The antibody covers a patch of β-strands and neighbouring loops on ACR, an archaeal protein. The patch offers exposed strand backbone and aromatic side chains, with charged residues among them.

Target: MIRNKTSKKVLARNLKHCHSAWAKGLGCMFTFSMKHALIFHFKKQAYADLHMFFVFHPIDVLWLDGKKRVVDLEKKLLPFTYRSARCKSKFVLEFEPGTIQKTRTKLGDLIYFANNA

Starting antibody Fv: VH: QVQLQESGPGLVKPSETLSLTCTVSGGSVLSFSYSNGWIRQPPGKGLEWIGSIIFFGRTYYNPSLKSRVTISVDTSKNQFSLKMNSMTAADTAVYYCAREDSDDVFGGILVWHYAFQYWGQGTLVTVSS VL: QSALTQPPSVSGAPGQRVAISCTGSSADIGDNNDFHWYQQLPRTAPKLLIYGNDERPSGVPDRFSGSQSGTSASLVITGLQPEDEADYFCQSFQPLTFVYVFGTGTKVTVL

Here is the predicted structure of the unmutated complex.
Amino acid sequence: MIRNKTSKKVLARNLKHCHSAWAKGLGCMFTFSMKHALIFHFKKQAYADLHMFFVFHPIDVLWLDGKKRVVDLEKKLLPFTYRSARCKSKFVLEFEPGTIQKTRTKLGDLIYFANNA
Amino acid sequence: QVQLQESGPGLVKPSETLSLTCTVSGGSVLSFSYSNGWIRQPPGKGLEWIGSIIFFGRTYYNPSLKSRVTISVDTSKNQFSLKMNSMTAADTAVYYCAREDSDDVFGGILVWHYAFQYWGQGTLVTVSS
Amino acid sequence: QSALTQPPSVSGAPGQRVAISCTGSSADIGDNNDFHWYQQLPRTAPKLLIYGNDERPSGVPDRFSGSQSGTSASLVITGLQPEDEADYFCQSFQPLTFVYVFGTGTKVTVL
């Protein structure tokens, strides 16, 4: 479960953790919808750009710092687009479109998720 | 191992267009995970970033040069190129091509340091009247 | 056009420690910008020496180290060797405008 602790809303009930540097996961590539939120973990804060090539549905994106605060966000990132990082992040979270709006998630909000859930 | 080699004319007349090409070997311009750039160094001076091109063809340019610079890629030749219009004596410099490969940790996410890992040997371009 | 400020030159005897500063202008003071360092030996291309403030690429000796504090960065060379005589450039990146910014360069002289 992923929660916005600031707005007191649930962002997603089901999630998948992505830790490995080995490129075995395709993220949302070759998909038409999301079944789970995705959490990408970086060992060190990094500039994490997203590409949406071969992603056939929009997504909502949160970039989080090491304290799990929202440092950047994108509502409805469209298929076949590229989104440059605006700052360093420790986590990138991907959700079904509309999640940010429904939960009223904003820059600076504190996000909760268990590392092994 | 990735290697870069600049090619093009060493002499350009004022007001003419510079055209340089960088050939990539030991790697691919078709990779999902590269950023290729051009940097110049006037004799006895520092380094100036000219612009960069990413795998999917998006370009970024130094704002001071943007109006007269074009960077492109030719995937069939494994090359990327610089065109710079309206050359003047102030544009006399050694021109380098350079590259960063991203730490691509997951599909759809590209991790950048925004540093240049690989450099060509450079080519001197003189603008003479 | 912005540039990162470095001292024009520093010098030291073999075995000594030298430090090179790199400072962004007010316009380049970003909270999250990383600094990178390049070594340029005479008549050669720059070579990446330090990235991400403090990371050394493979093959770079551990006598080279980097650090960052606020809007400034530092390159330190301990145990200075004759082959370290070169020009050193810092570099940062502005993610909001997508611009690479190089420092003014520092000539290291080994006495």
């Amino acid at each position: 479960m992923i929660r916005n602790k600031t707005s007191k809303k649930v962002l997603a009930r089901n999630l998948k953790h992505c830790h490995s540097a080995w490129a075995k996961g395709l993220g949302c590539m070759f998909t038409f919808s999301m079944k789970h939120a995705l959490i990408f973990h970086f060992k060190k804060q990094a500039y994490a750009d997203l590409h949406m090539f071969f992603v056939f549905h929009p997504i909502d994106v949160l970039w989080l710092d090491g304290k799990k605060r929202v440092v950047d966000l994108e509502k409805k990132l469209l298929p076949f687009t590229y989104r440059s990082a605006r700052c360093k992040s420790k986590f990138v979270l991907e959700f079904e479109p509309g999640t940010i709006q429904k939960t009223r998630t904003k820059l600076g909000d504190l996000i909760y998720f268990a590392n092994n859930a | 191992q990735v290697q870069l080699q600049e090619s093009g004319p060493g002499l350009v007349k004022p007001s003419e267009t510079l055209s340089l090409t960088c050939t990539v070997s030991g790697g691919s311009v078709l990779s999902f995970s590269y950023s290729n750039g051009w940097i110049r160094q006037p004799p006895g001076k520092g380094l100036e970033w000219i612009g960069s091109i990413i795998f999917f063809g998006r370009t970024y340019y130094n704002p001071s040069l943007k109006s007269r610079v074009t960077i492109s890629v030719d995937t069939s030749k494994n090359q990327f190129s610089l065109k710079m219009n309206s050359m003047t004596a102030a544009d006399t410099a050694v021109y380098y091509c350079a590259r960063e490969d991203s730490d691509d940790v997951f599909g759809g996410i590209l991790v950048w340091h925004y540093a240049f890992q690989y450099w060509g040997q450079g080519t001197l371009v003189t603008v003479s009247s | 056009q912005s540039a990162l400020t470095q001292p024009p030159s520093v010098s030291g005897a073999p075995g000594q420690r030298v430090a090179i500063s790199c400072t962004g202008s007010s316009a380049d003071i970003g909270d999250n910008n990383d600094f990178h360092w390049y070594q340029q030996l005479p008549r050669t291309a720059p070579k990446l020496l330090i990235y991400g403030n403090d990371e050394r690429p493979s093959g770079v000796p551990d006598r080279f180290s980097g650090s960052q504090s606020g809007t400034s960065a530092s390159l330190v060379i301990t145990g200075l060797q004759p082959e370290d005589e070169a020009d050193y450039f810092c570099q940062s990146f502005q993610p909001l405008t997508f611009v690479y910014v190089f420092g003014t360069g520092t000539k290291v002289t080994v006495l």

Every structure and outcome here is computed, and none has been confirmed by experiment. Numbering is sequential along each chain. Antibody residues are marked HC (heavy chain) or LC (light chain), and unmarked residues belong to the target.

At the start, HC 108, 110 and 112 in CDR-H3 pair their backbone with H51, D49 and Y47, while the light chain reaches K44, R86 and K88.

## Design 1

Q: What happens with HC Y60H, HC L110P and LC G52N?

A: The modelled interaction gets much weaker, and no reliable pose emerges. HC L110 normally packs against H51 and Y82 and makes a backbone hydrogen bond with D49. Proline lacks an amide hydrogen and may disrupt that pairing. The other two positions only grazed the target.

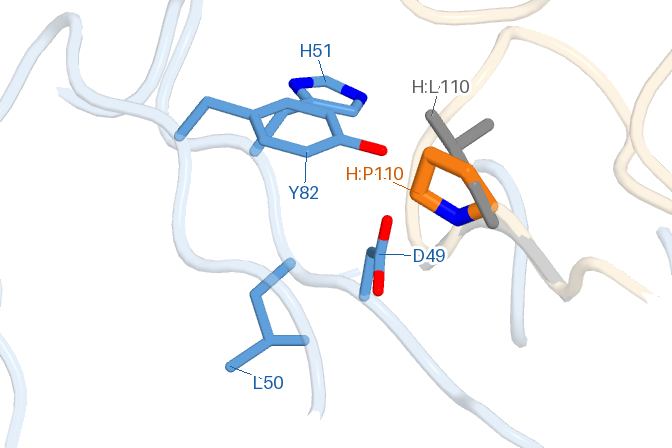
HC L110P beside D49, H51 and Y82, with the old side chain gray, the new one orange and target residues blue. The close-ups each come from a single predicted structure, whose polar contacts are dashed; the description keeps to bonds found in a majority of the models.

## Design 2

Q: How do HC Y60R and HC I109M fare?

A: Predicted affinity is essentially unchanged, so the start remains the running best. HC M109 keeps isoleucine's contacts with F40, F42 and V92 and adds L50, suggesting that this hydrophobic pocket accepts a flexible chain. HC 60, in CDR-H2, loses only a faint touch on S84.

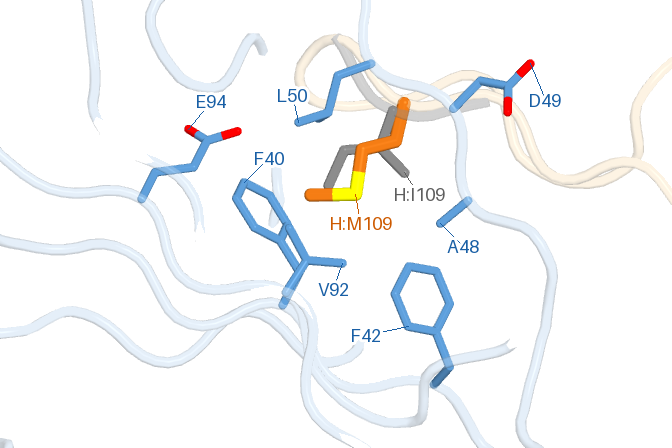
HC I109M among F40, F42, L50 and V92.

## Design 3

Q: What about HC I54D, HC G107Q and HC I109R?

A: They are predicted to impair binding severely, leaving no dependable pose. Arginine at HC 109 would bring a charge into the hydrophobic pocket, a likely cost. Glutamine might also crowd the G25–M29 loop, and aspartate puts a charge near Y82.

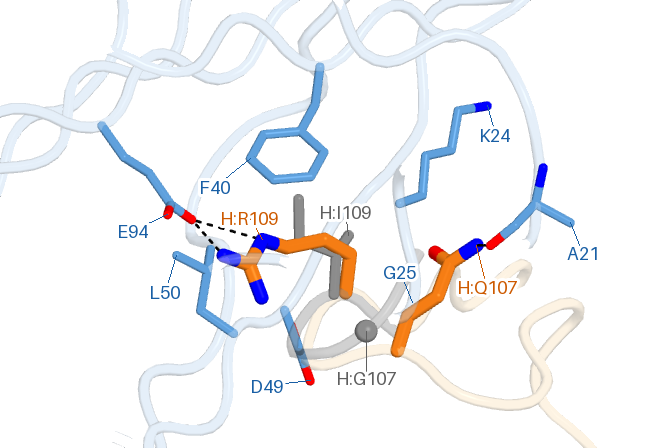
HC I109R and HC G107Q near K24, G25, F40 and L50.

## Design 4

Q: What follows from HC F56G with HC Y60W?

A: The modelled interaction holds steady, and neither mutation is kept. Glycine gives up the packing on F53, and tryptophan finds no lasting partner. Both CDR-H2 side chains seem dispensable, although a new contact between HC F32 and H51 may compensate.

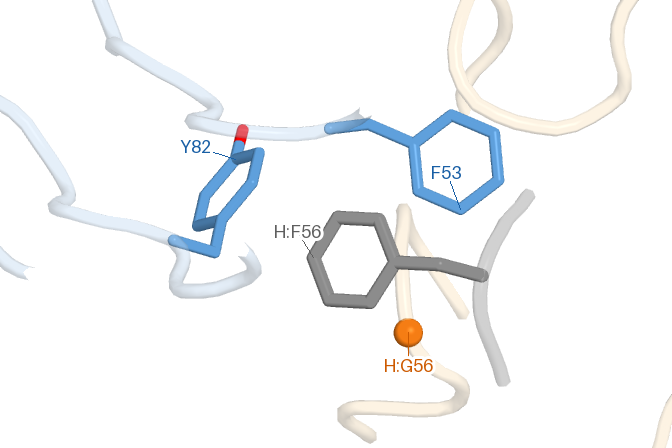
HC F56G near F53 and Y82.

## Design 5

Q: Where do HC F106K and HC V111W lead?

A: Predicted affinity is far lower. HC F106 lay against C18, H19, S20 and F40, whereas lysine only brushes A21, K24 and G25. Tryptophan at HC 111 extends beyond F42 to K44, Q45 and A46. The lost hydrophobic packing probably matters, but the bulkier tryptophan could share the blame.

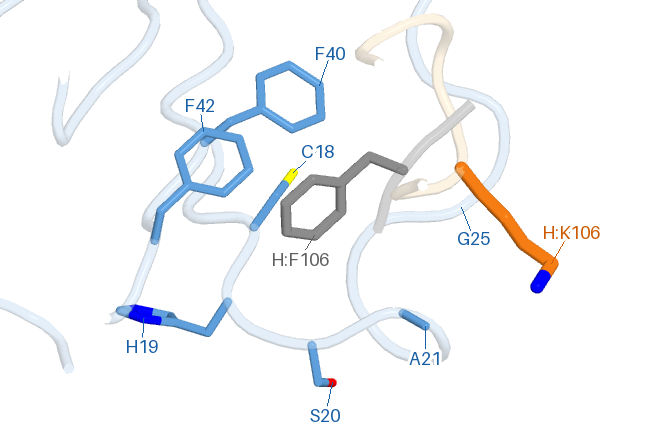
HC F106K beside C18, H19, S20 and F40.

## Design 6

Q: What do HC I109V and HC Y114I do?

A: The modelled interaction gets weaker. HC V109 keeps F40 and F42 and trades V92 for L50. HC I114 still touches Y47, though a short branched chain may cover that ring less well. New contacts appear elsewhere, so the contacts alone do not explain the decline.

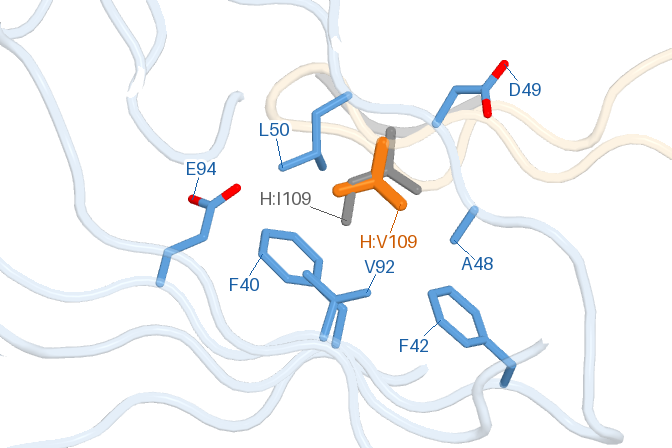
HC I109V among F40, F42, L50 and V92.

## Design 7

Q: How does CDR-L2 respond to LC D54N and LC E55F?

A: The pair is predicted to impair binding. Both acids formed salt bridges with K44. Asparagine now makes no stable contact and phenylalanine merely packs against the lysine, which suggests that K44 prefers a negative partner.

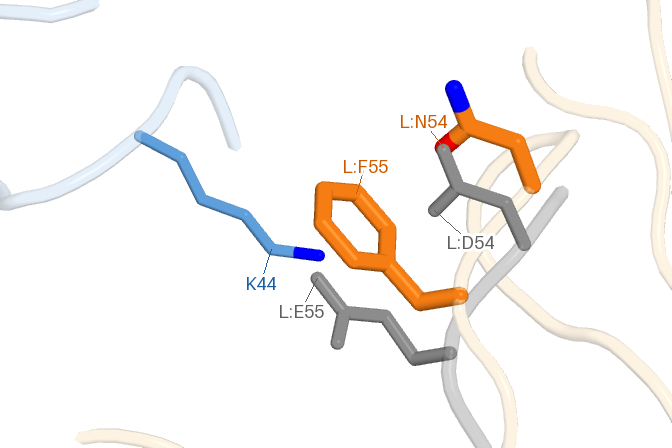
LC D54N and LC E55F around K44.

## Design 8

Q: What comes of HC G108D with HC Y114F?

A: Predicted affinity stays level, and the start is still the running best. HC D108 keeps the backbone bond to H51 and adds packing there, but sits near the negative E94, so the effects may cancel. HC F114 still rests on Y47, apparently without needing the hydroxyl.

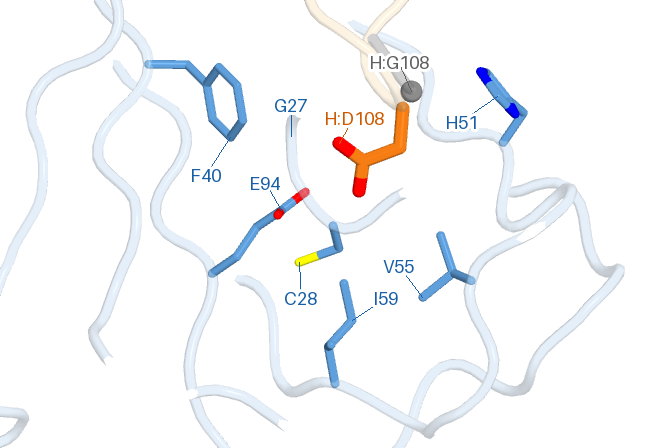
HC G108D beside H51 and E94.

## Design 9

Q: And HC F56Y together with HC I109T?

A: The modelled interaction gets far weaker. HC Y56 packs on F53 as before, while HC T109 touches F42 and L50 but loses F40 and V92. Since HC 56 tolerated even glycine, the likelier cause is threonine's polar hydroxyl in the hydrophobic pocket.

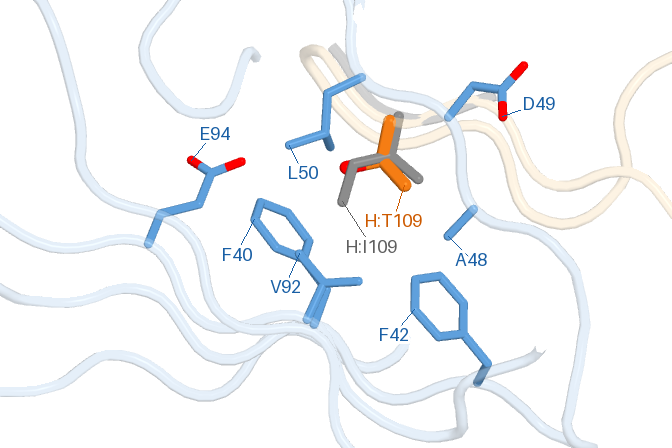
HC I109T among F40, F42, L50 and V92.

## Design 10

Q: What is the effect of LC D34Q and LC E55Q?

A: Predicted affinity is much lower. LC Q34 still packs on K88, and LC Q55 hydrogen-bonds to K44, but both salt bridges vanish, as does the one from LC D54. Neutral amides appear to be poor substitutes for acids beside these lysines.

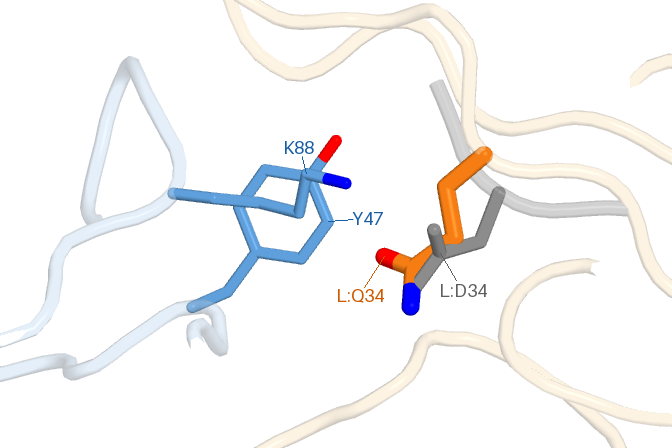
LC D34Q near Y47 and K88.

## Design 11

Q: How about HC G108N and HC V111L?

A: These are predicted to improve binding, and the design becomes the running best. HC N108 keeps the backbone pairing, packs on H51 and adds hydrogen bonds to the H51 backbone and E94. Unlike aspartate, its amide can donate to that carboxylate. HC L111 keeps F42 and also reaches A48, so either mutation may contribute.

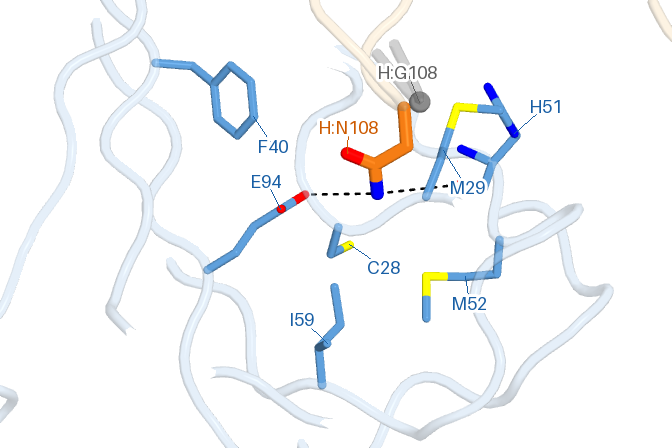
HC G108N beside H51 and E94.

## Design 12

Q: What do HC F106I, HC I109V and LC L96N bring?

A: The modelled interaction is about as strong as in design 11, which stays the running best. HC I106 covers much the same surface as phenylalanine, suggesting that a ring is optional. HC V109 lets go of A48 and V92, and LC N96 loses most of leucine's contact with R86.

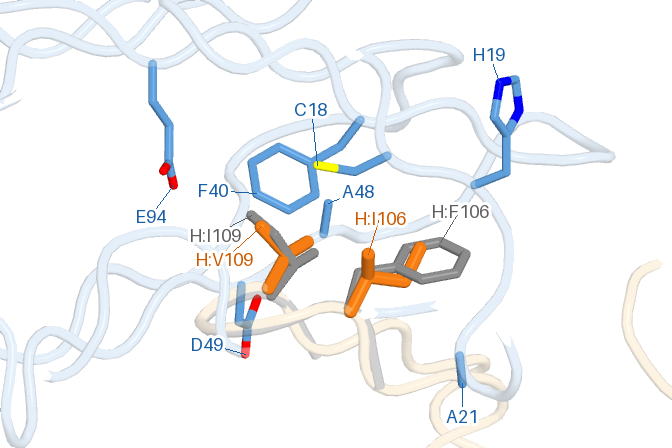
HC F106I and HC I109V near C18, H19, F40 and A48.

## Design 13

Q: What happens when HC I109V is paired with HC L110V?

A: Predicted affinity is higher, making this the running best. HC V109 holds F40, F42 and L50. HC V110 keeps the backbone bond with D49 but leaves H51, while HC L111 gains A46. Valine favors strand geometry and may steady the pairing, though the contacts offer no clear explanation.

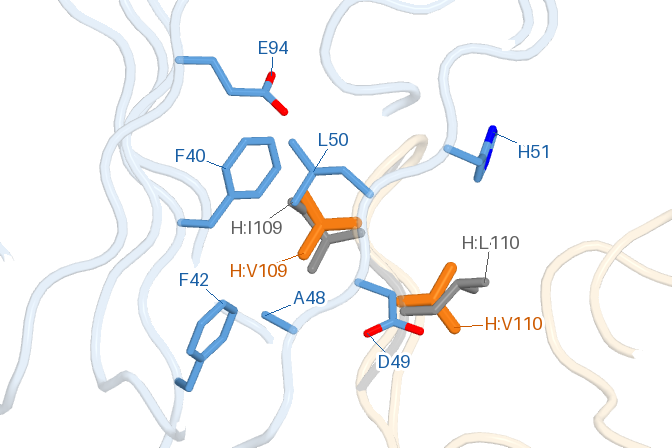
HC I109V and HC L110V near F40, F42, D49, L50 and H51.

## Design 14

Q: Where do HC F106M and HC N108T leave things?

A: Predicted affinity hardly moves, so design 13 stands. HC M106 loses H19 but keeps S20, F40 and F42. HC T108 stops packing on H51 yet retains the backbone pairing and the hydrogen bond to E94. Each seems to preserve the essential chemistry.

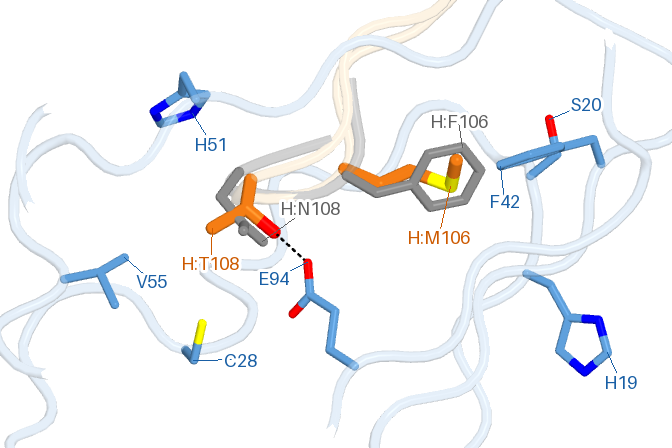
HC F106M and HC N108T near H19, S20, F42, H51 and E94.

## Design 15

Q: What results from HC I54L, HC Y114R and LC G30D?

A: The modelled interaction gets stronger, and all three are kept. HC R114 still packs on Y47 and replaces tyrosine's hydrogen bond to D49 with a salt bridge, the most plausible source of the gain. HC L54 packs on Y82 as isoleucine did, and LC D30 makes no lasting contact. Some heavy-chain packing on F53 and F54 is lost.

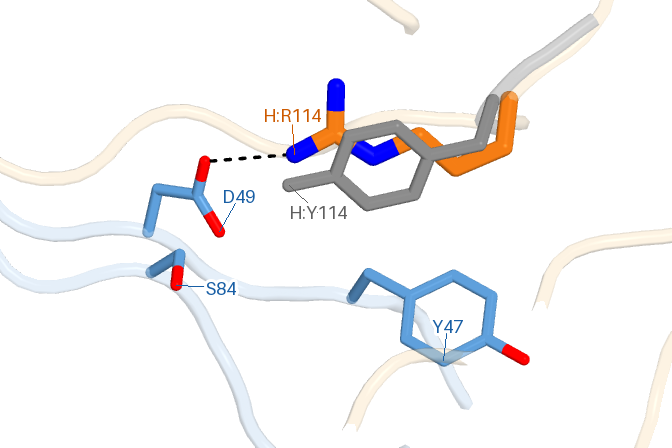
HC Y114R beside Y47 and D49.

## What the target wants

Design 15 is the best overall, with predicted affinity far higher than at the start. It carries HC I54L, G108N, I109V, L110V, V111L and Y114R, plus LC G30D.

Its sequence: VH: QVQLQESGPGLVKPSETLSLTCTVSGGSVLSFSYSNGWIRQPPGKGLEWIGSILFFGRTYYNPSLKSRVTISVDTSKNQFSLKMNSMTAADTAVYYCAREDSDDVFGNVVLWHRAFQYWGQGTLVTVSS VL: QSALTQPPSVSGAPGQRVAISCTGSSADIDDNNDFHWYQQLPRTAPKLLIYGNDERPSGVPDRFSGSQSGTSASLVITGLQPEDEADYFCQSFQPLTFVYVFGTGTKVTVL

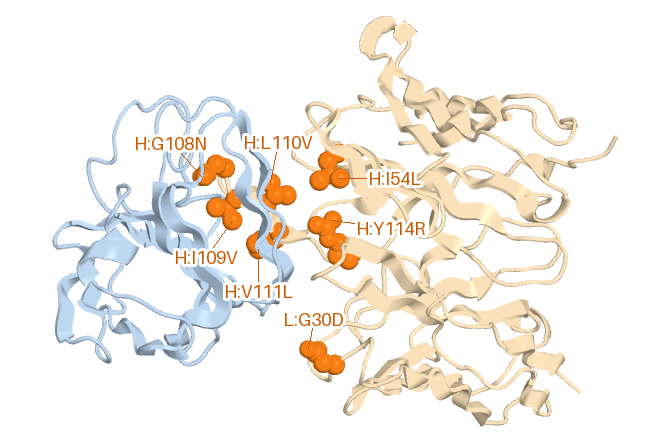
The whole final complex, with the target pale blue, the antibody pale orange and the mutated side chains as orange spheres.

The predictions favor a CDR-H3 that pairs its backbone with Y47, D49 and H51 through HC 112, 110 and 108. They favor hydrophobic side chains on the F40 and F42 surface: phenylalanine, isoleucine or methionine at HC 106, an aliphatic residue at HC 109 and leucine at HC 111. Valine suits HC 110. HC W112, never varied, hydrogen-bonds to D49 and Y82.

Around this core, they favor a neutral hydrogen-bond donor at HC 108 for E94, arginine at HC 114 for Y47 and D49, and acids at LC 34 and 55 for K88 and K44. HC 56 and 60 look permissive.

Because mutations came in groups, individual roles remain inferences. The predictions argue against proline at HC 110, lysine at HC 106, polar or charged side chains at HC 109, and neutralizing the light-chain acids that face the target's lysines.